A protein surface that sets the edge of a β-sheet beside aromatic and charged side chains poses a mixed chemical problem. Backbone groups need hydrogen-bond partners, rings need nonpolar cover, and polar side chains need compensation for any water they lose. The target here, a transposase IS200-like domain-containing protein, presented such a surface to a 91-residue minibinder.

The target sequence was: MANTYIQLYVHIVFSVKARHALIPKRHKTELHQYITGIITKRKQKVIQINSMPDHIHILIGMTPGIALSDLVQSIKIGSTRFINRQGWIAGKFQWQEGFGAFSYSRSQLNTVAAYIENQEEHHSRQTFHEEYLEFLKRFNIPYDAKYVFDLEAPLESPRR

The starting binder sequence was: QTITVPVPFRFRNANGRELELNVRITLSVTRDPDGRPRRRNLVMTVEVDPSDISDDDLADIIPAAIFIFLFLDVPLSDDELVRFLERLARR

Predicted starting complex, target first:
Amino acid sequence: MANTYIQLYVHIVFSVKARHALIPKRHKTELHQYITGIITKRKQKVIQINSMPDHIHILIGMTPGIALSDLVQSIKIGSTRFINRQGWIAGKFQWQEGFGAFSYSRSQLNTVAAYIENQEEHHSRQTFHEEYLEFLKRFNIPYDAKYVFDLEAPLESPRR
Amino acid sequence: QTITVPVPFRFRNANGRELELNVRITLSVTRDPDGRPRRRNLVMTVEVDPSDISDDDLADIIPAAIFIFLFLDVPLSDDELVRFLERLARR
């Protein structure tokens, strides 16, 4: 084969650092447009973008030869500066260090894009904790329920 | 310091067949003089093989993978995250 057929479709997720400086819902379209500009300047394609107050999803069609971590860093630096310059929030906006990366084939993109588009509906059906445990059980992921509850809070403890 | 953990992310598809996804979690930390960890980077990667996974299966897998990442990323302190991943690595 003389041609490269590598198509890189990456779904990126990263979170807001500390809950007191969330993404403002009224400004999220402007934020998404700004982030799209950062990605396009790097010659990558945004397939879908959406955010909740505490995290963001970006589905990107990537070309070979760009480091994913460098792209994510550009997004985080540029969007942090943008949000803080706009004065949308009280205090200083920051992203959490780190990101999730999920790779998909071209045939899977419509399903992933639909999930990203419908983020608010997905989060309204169950508590985060309930949905987390359900998925661990359904996918047979090893977990220690005691660890999970000890790290967040006891399920039920004497009230005072 | 870097902690890399393969996660045995198994699911049962609509036909009752158990499949395993290629999931890895990599945490990079530095440590304060007191020995306390400070997270520098948390990366979760999930690869999904289209030959094994229907669109309906994928619709279940995506939210599960995302919620697992968000649980590790947002509610856990750096120390809690290190302890959780170290425990997971021993299993």

All structures and binding outcomes were computed by a model, and none was measured. In the starting complex, the binder's third strand paired with target F99, A101 and S103, while its first helix lay against target residues including F102, Y115, F128 and F135. In each round, a script made one or more replacements in the baseline, meaning the best design so far. Target residues are identified as such below, and all others belong to the binder.

The first round combined R40->W in the third strand, L70->N in the first helix and E80->Y in the second, and the predicted effect was much weaker binding. L70 had rested against target H55 and F128, whereas R40 only grazed target E97 and E80 had no consistent partner. The variant could not be placed reliably on the target. The loss of leucine's nonpolar surface was a plausible cause, but could not be separated from the other replacements.

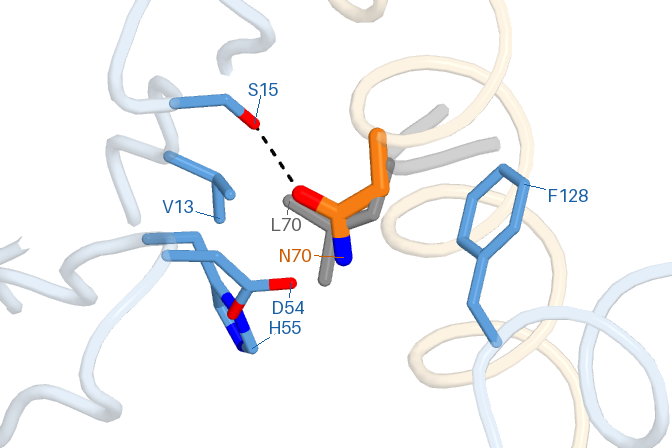
L70->N is shown with the old side chain in gray, the new one in orange and target residues, including H55 and F128, in blue. Each close-up shows one of several predicted models, with close polar atoms joined by dashes; the text counts only contacts that most of the models share.

In our computational screen, P75->R, at the end of the first helix, was predicted to strengthen binding. Proline had made no lasting contact, but arginine reached target F128, perhaps by laying its long side chain against the ring. Elsewhere, R39 gained a salt bridge to target E97 and R40 met target Q96, although A64 left target F135. This variant became the baseline.

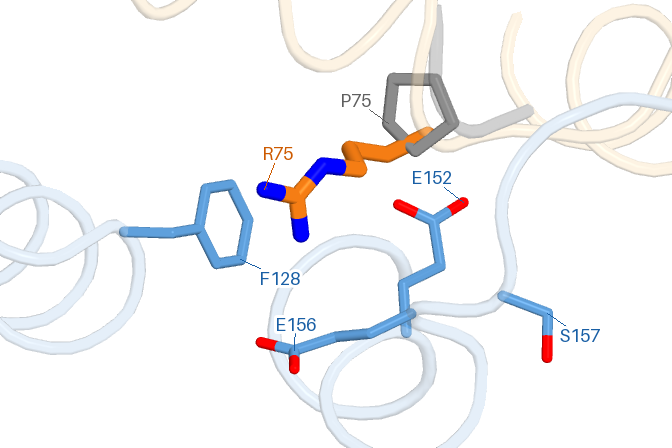
P75->R is shown with target F128, E152, E156 and S157.

With L58->N in the first helix, modelled binding appeared greatly diminished. Leucine had nestled among target Y104, Q108 and T111, and no dependable complex emerged with asparagine. Because the side chains are broadly similar in size, the result suggested that a polar amide suited this recess poorly.

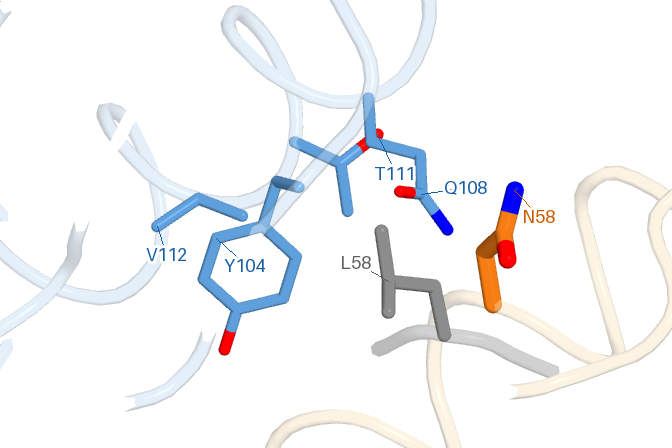
L58->N is shown among target Y104, Q108, T111 and V112.

The fourth round joined F11->Y in the first strand, V43->W in the third and P50->L in a loop, and the computed result was much weaker binding. F11 had brushed target R138, V43 had lain against target F99, and P50 had met target S105. The model gave no trustworthy arrangement for the variant. Either the bulky tryptophan or the loss of proline's rigidity might have contributed, but no replacement was tested alone.

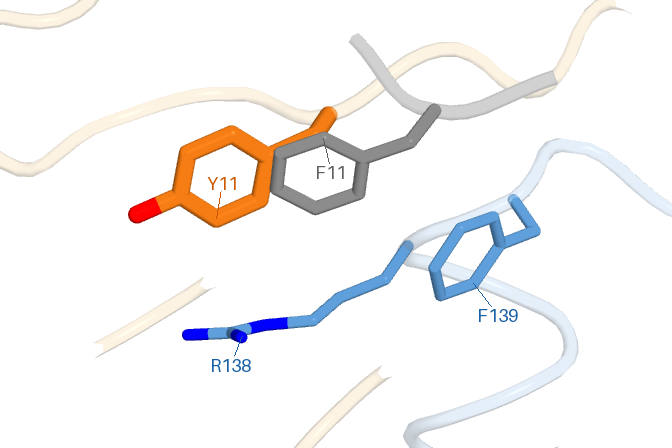
F11->Y is shown beside target R138 and F139.

The screen predicted that F69->M, in the first helix, would weaken binding. Methionine kept the contacts with target V13 and G100 but lost the one with target F99, and R39 and R40 lost their interactions with target Q96 and E97. A flexible thioether, although nonpolar, apparently could not stand in for a broad, flat ring.

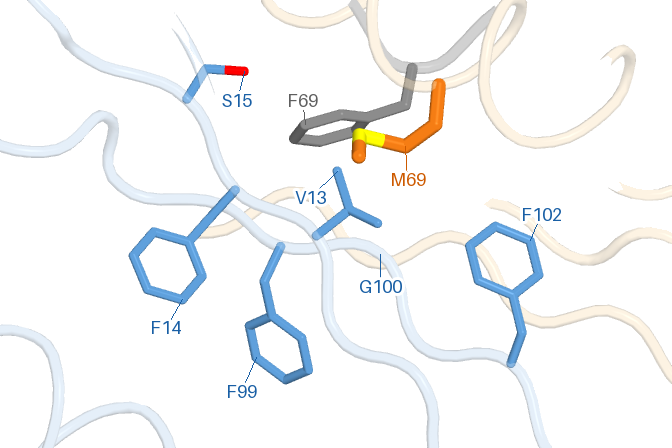
F69->M is shown with nearby target residues, including V13, F99 and G100.

In the presence of V43->F, in the third strand, computed binding appeared diminished. Valine had touched target F99, and phenylalanine reached target A101 as well, but the binder shifted and R40 parted from target Q96. The added contact may thus have come at the expense of the overall fit.

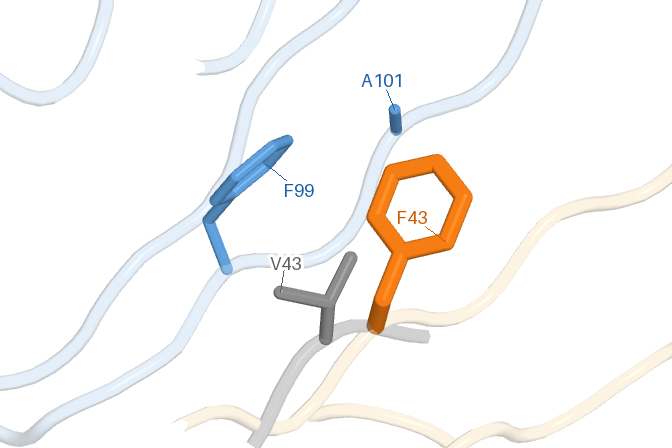
V43->F is shown against target F99 and A101.

The predicted effect of V43->G, at the same position, was far weaker binding, and the complex could not be modelled with confidence. Glycine offers no side chain to cover target F99 and is a poor strand former. Together with the phenylalanine result, this suggested that compact, β-branched valine supported the strand without crowding its partner.

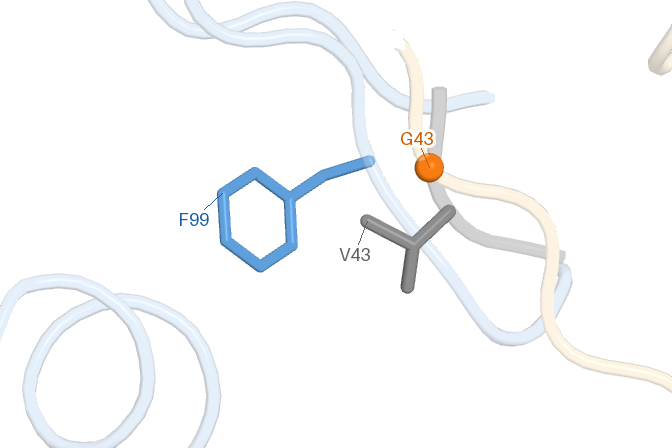
V43->G is shown next to target F99.

In the eighth round, F67->P, within the first helix, was predicted to weaken binding. Phenylalanine had contacted target F128, E131, Y132 and F135, of which proline retained only E131. The links from R39 and R40 to target Q96 and E97 also disappeared. Proline removed the aromatic surface and, lacking a backbone amide hydrogen, probably disturbed the helix too.

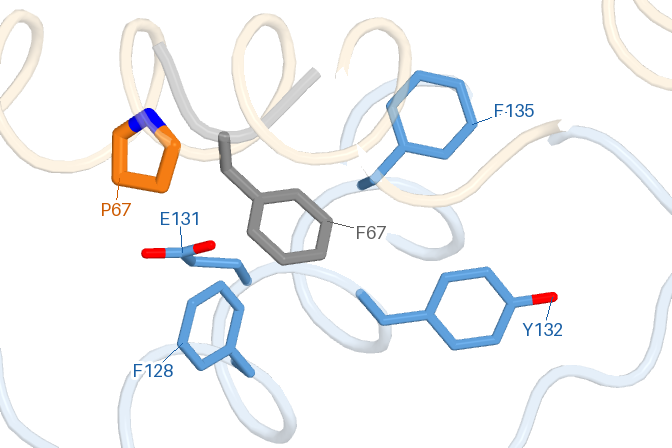
F67->P is shown with target F128, E131, Y132 and F135.

With R39->N in the third strand and both I62->T and P63->D in the first helix, predicted binding appeared enhanced. I62 had lain against target V112 and Y115; threonine kept the latter contact and hydrogen-bonded to target Y104. P63 had touched target Y115 and H122; aspartate stayed against that tyrosine, hydrogen-bonded to it and formed a salt bridge with target R138. N39 gave up the salt bridge to target E97, while L58 gained target V112 and F67 gained target E134 and R138. Well-matched polar groups on the helix plausibly outweighed the loss, although the individual contributions were unresolved. All three replacements entered the baseline.

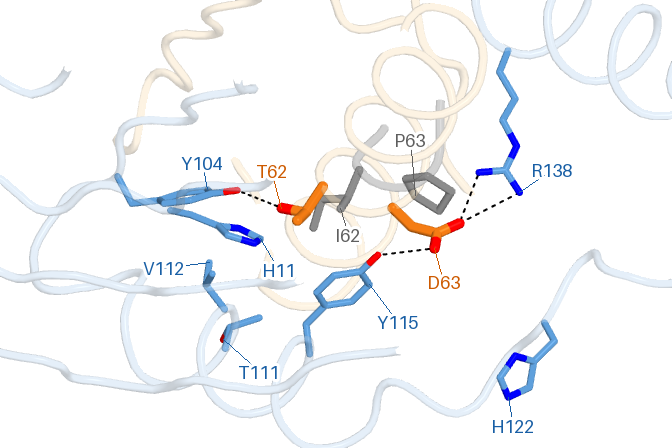
I62->T and P63->D are shown with target residues including Y104, Y115 and R138.

V7->R, in the first strand, was expected to make binding neither stronger nor weaker. Valine had only skimmed target F139, and arginine found no regular partner, consistent with a position at the margin of the interface. The baseline kept valine.

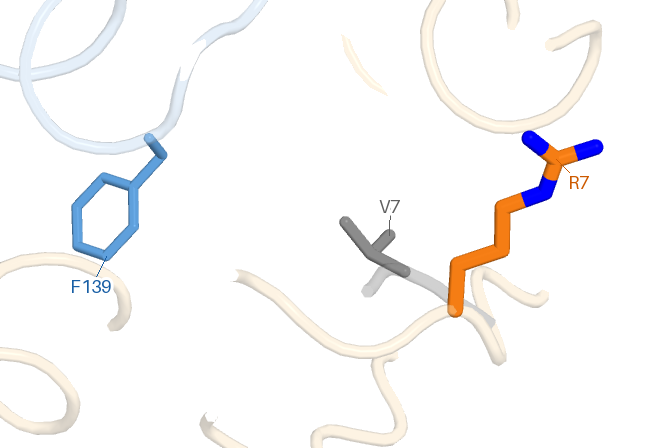
V7->R is shown near target F139.

In the screen, the combination of R40->N in the third strand, F69->N in the first helix and F84->W in the second was predicted to weaken binding severely. R40 had met target Q96, F69 had covered target V13, F99 and G100, and F84 had adjoined target F135 and V148. No reliable bound structure was obtained. The earlier methionine result made the loss of the F69 ring a reasonable suspect, without clearing the other replacements.

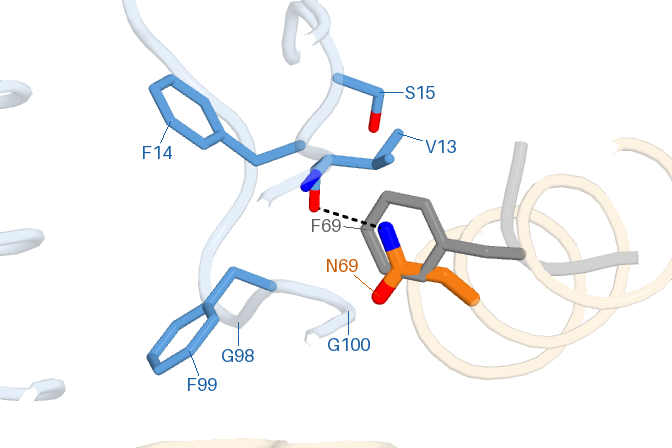
F69->N is shown with target residues including V13, S15, F99 and G100.

In the presence of D63->L, in the first helix, modelled binding appeared sharply diminished, and the binder's placement became uncertain. Leucine could reproduce neither the hydrogen bond to target Y115 nor the salt bridge to target R138. Proline had also lacked these bonds yet allowed a defined complex, so leucine's bulk or the accompanying changes of the ninth round may also have mattered.

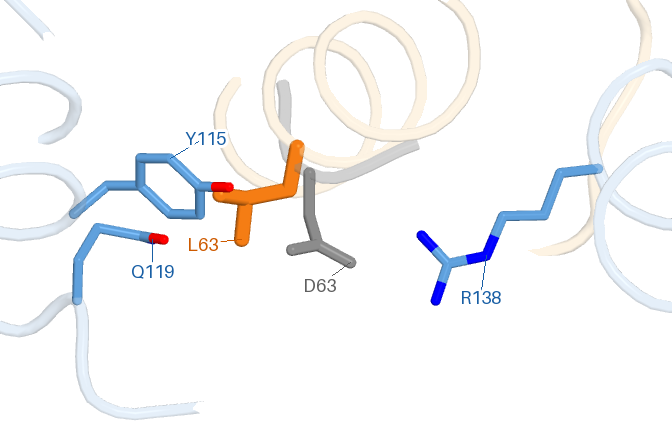
D63->L is shown with target Y115, Q119 and R138, with the variant laid onto the earlier design's pose.

The modelled consequence of M44->I, in the third strand, was much weaker binding. The methionine backbone had hydrogen-bonded to target F99 and A101, whereas isoleucine made only glancing contact with target A101 and F102. V46 also lost its backbone bond to target S103, and R40 its contact with target Q96. Isoleucine usually suits strands, but here branching close to the backbone may have pried the paired strands apart.

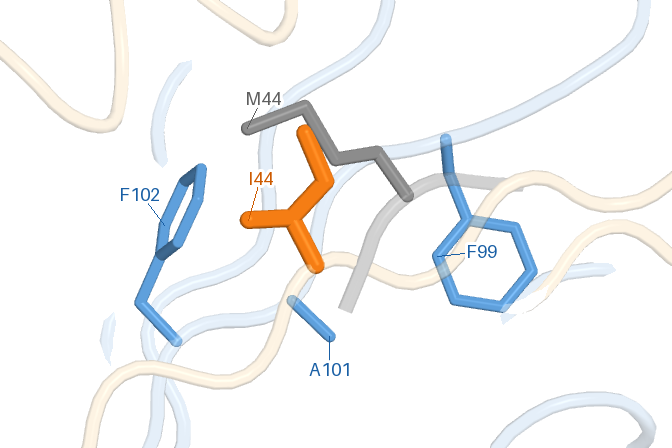
M44->I is shown alongside target F99, A101 and F102.

Our screen predicted that L58->F, in the first helix, would greatly weaken binding. The ring kept leucine's contacts with target Y104 and Q108 but not those with target T111 and V112. T62 lost its hydrogen bond to target Y104, and F67 withdrew from target E134 and R138. Considered alongside asparagine, this implied that the recess selected for shape as well as nonpolar character.

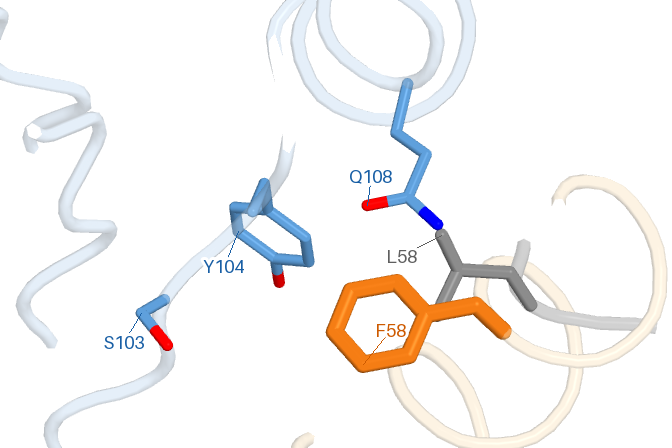
L58->F is shown with target S103, Y104 and Q108, with the old binder laid onto the new pose.

With F69->H in the first helix, computed binding appeared much diminished, and the model settled on no convincing complex. Histidine preserves a flat ring, but a smaller and more polar one. The patch formed by target V13, F99 and G100 seemed to prefer a side chain both aromatic and hydrophobic, which also fitted the methionine and asparagine variants.

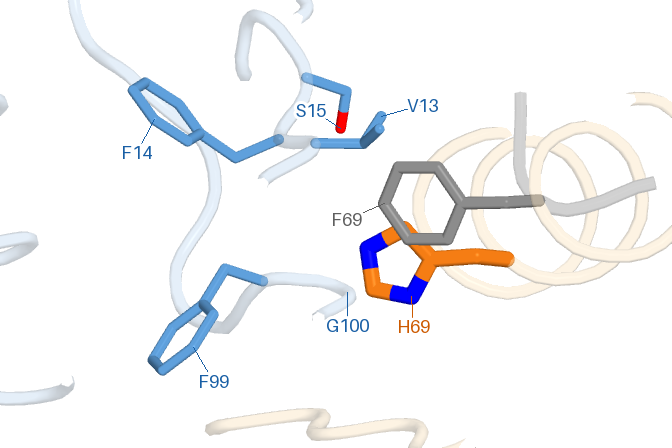
F69->H is shown with target V13, F14, S15, F99 and G100.

The predicted effect of V48->I, in the third strand, was stronger binding. Like valine, isoleucine leaned on target Y104, but its backbone also hydrogen-bonded to target S103 and Q108. F9 gained target F135, while I66 lost target F102 and F67 lost target R138. The slightly larger side chain may have seated the strand so that its pairing extended further. The replacement was carried forward.

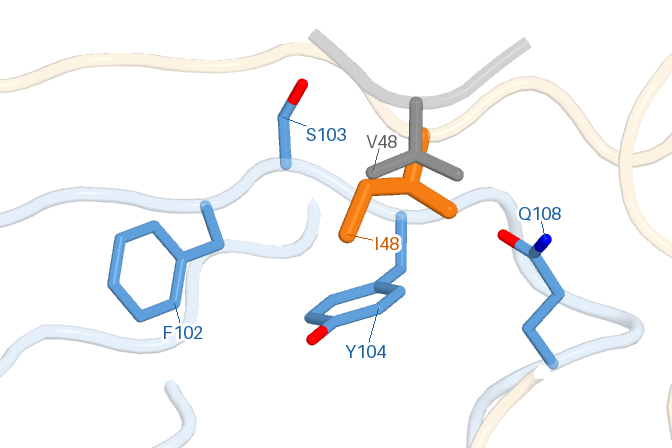
V48->I is shown with target F102, S103, Y104 and Q108.

The best design overall therefore carried R39->N, V48->I, I62->T, P63->D and P75->R. It was predicted to bind far better than the starting design, and its interface was modelled with confidence.

Its sequence was: QTITVPVPFRFRNANGRELELNVRITLSVTRDPDGRPRNRNLVMTVEIDPSDISDDDLADITDAAIFIFLFLDVRLSDDELVRFLERLARR

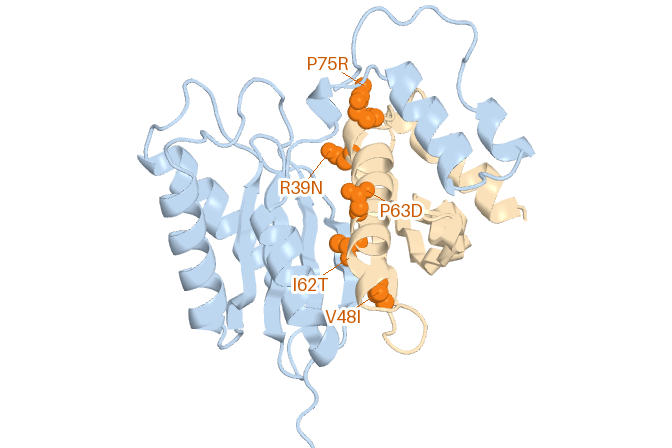
The final complex is shown with the target in pale blue, the binder in pale orange and the side chains that differ from the start as orange spheres.

Taken together, the predictions favored a binder that paired a strand with the target edge from F99 to S103 and laid a helix across the adjoining aromatic surface. Along the strand, they preferred compact valine at binder position 43, unbranched methionine at 44 and isoleucine at 48. Along the helix, they preferred leucine at 58 and phenylalanine at 67 and 69, with less direct support for leucine at 70. Polar side chains were favored where they found partners: T62 with target Y104 and D63 with target Y115 and R138, which were introduced together, and R75, which in the final model lay against target F128 and formed a salt bridge with target E131. The predictions argued against bulky rings at binder positions 43 and 58, glycine at 43, β-branching at 44, proline at 67, polar side chains at 58 and 69, and exchanging the carboxylate at 63 for leucine.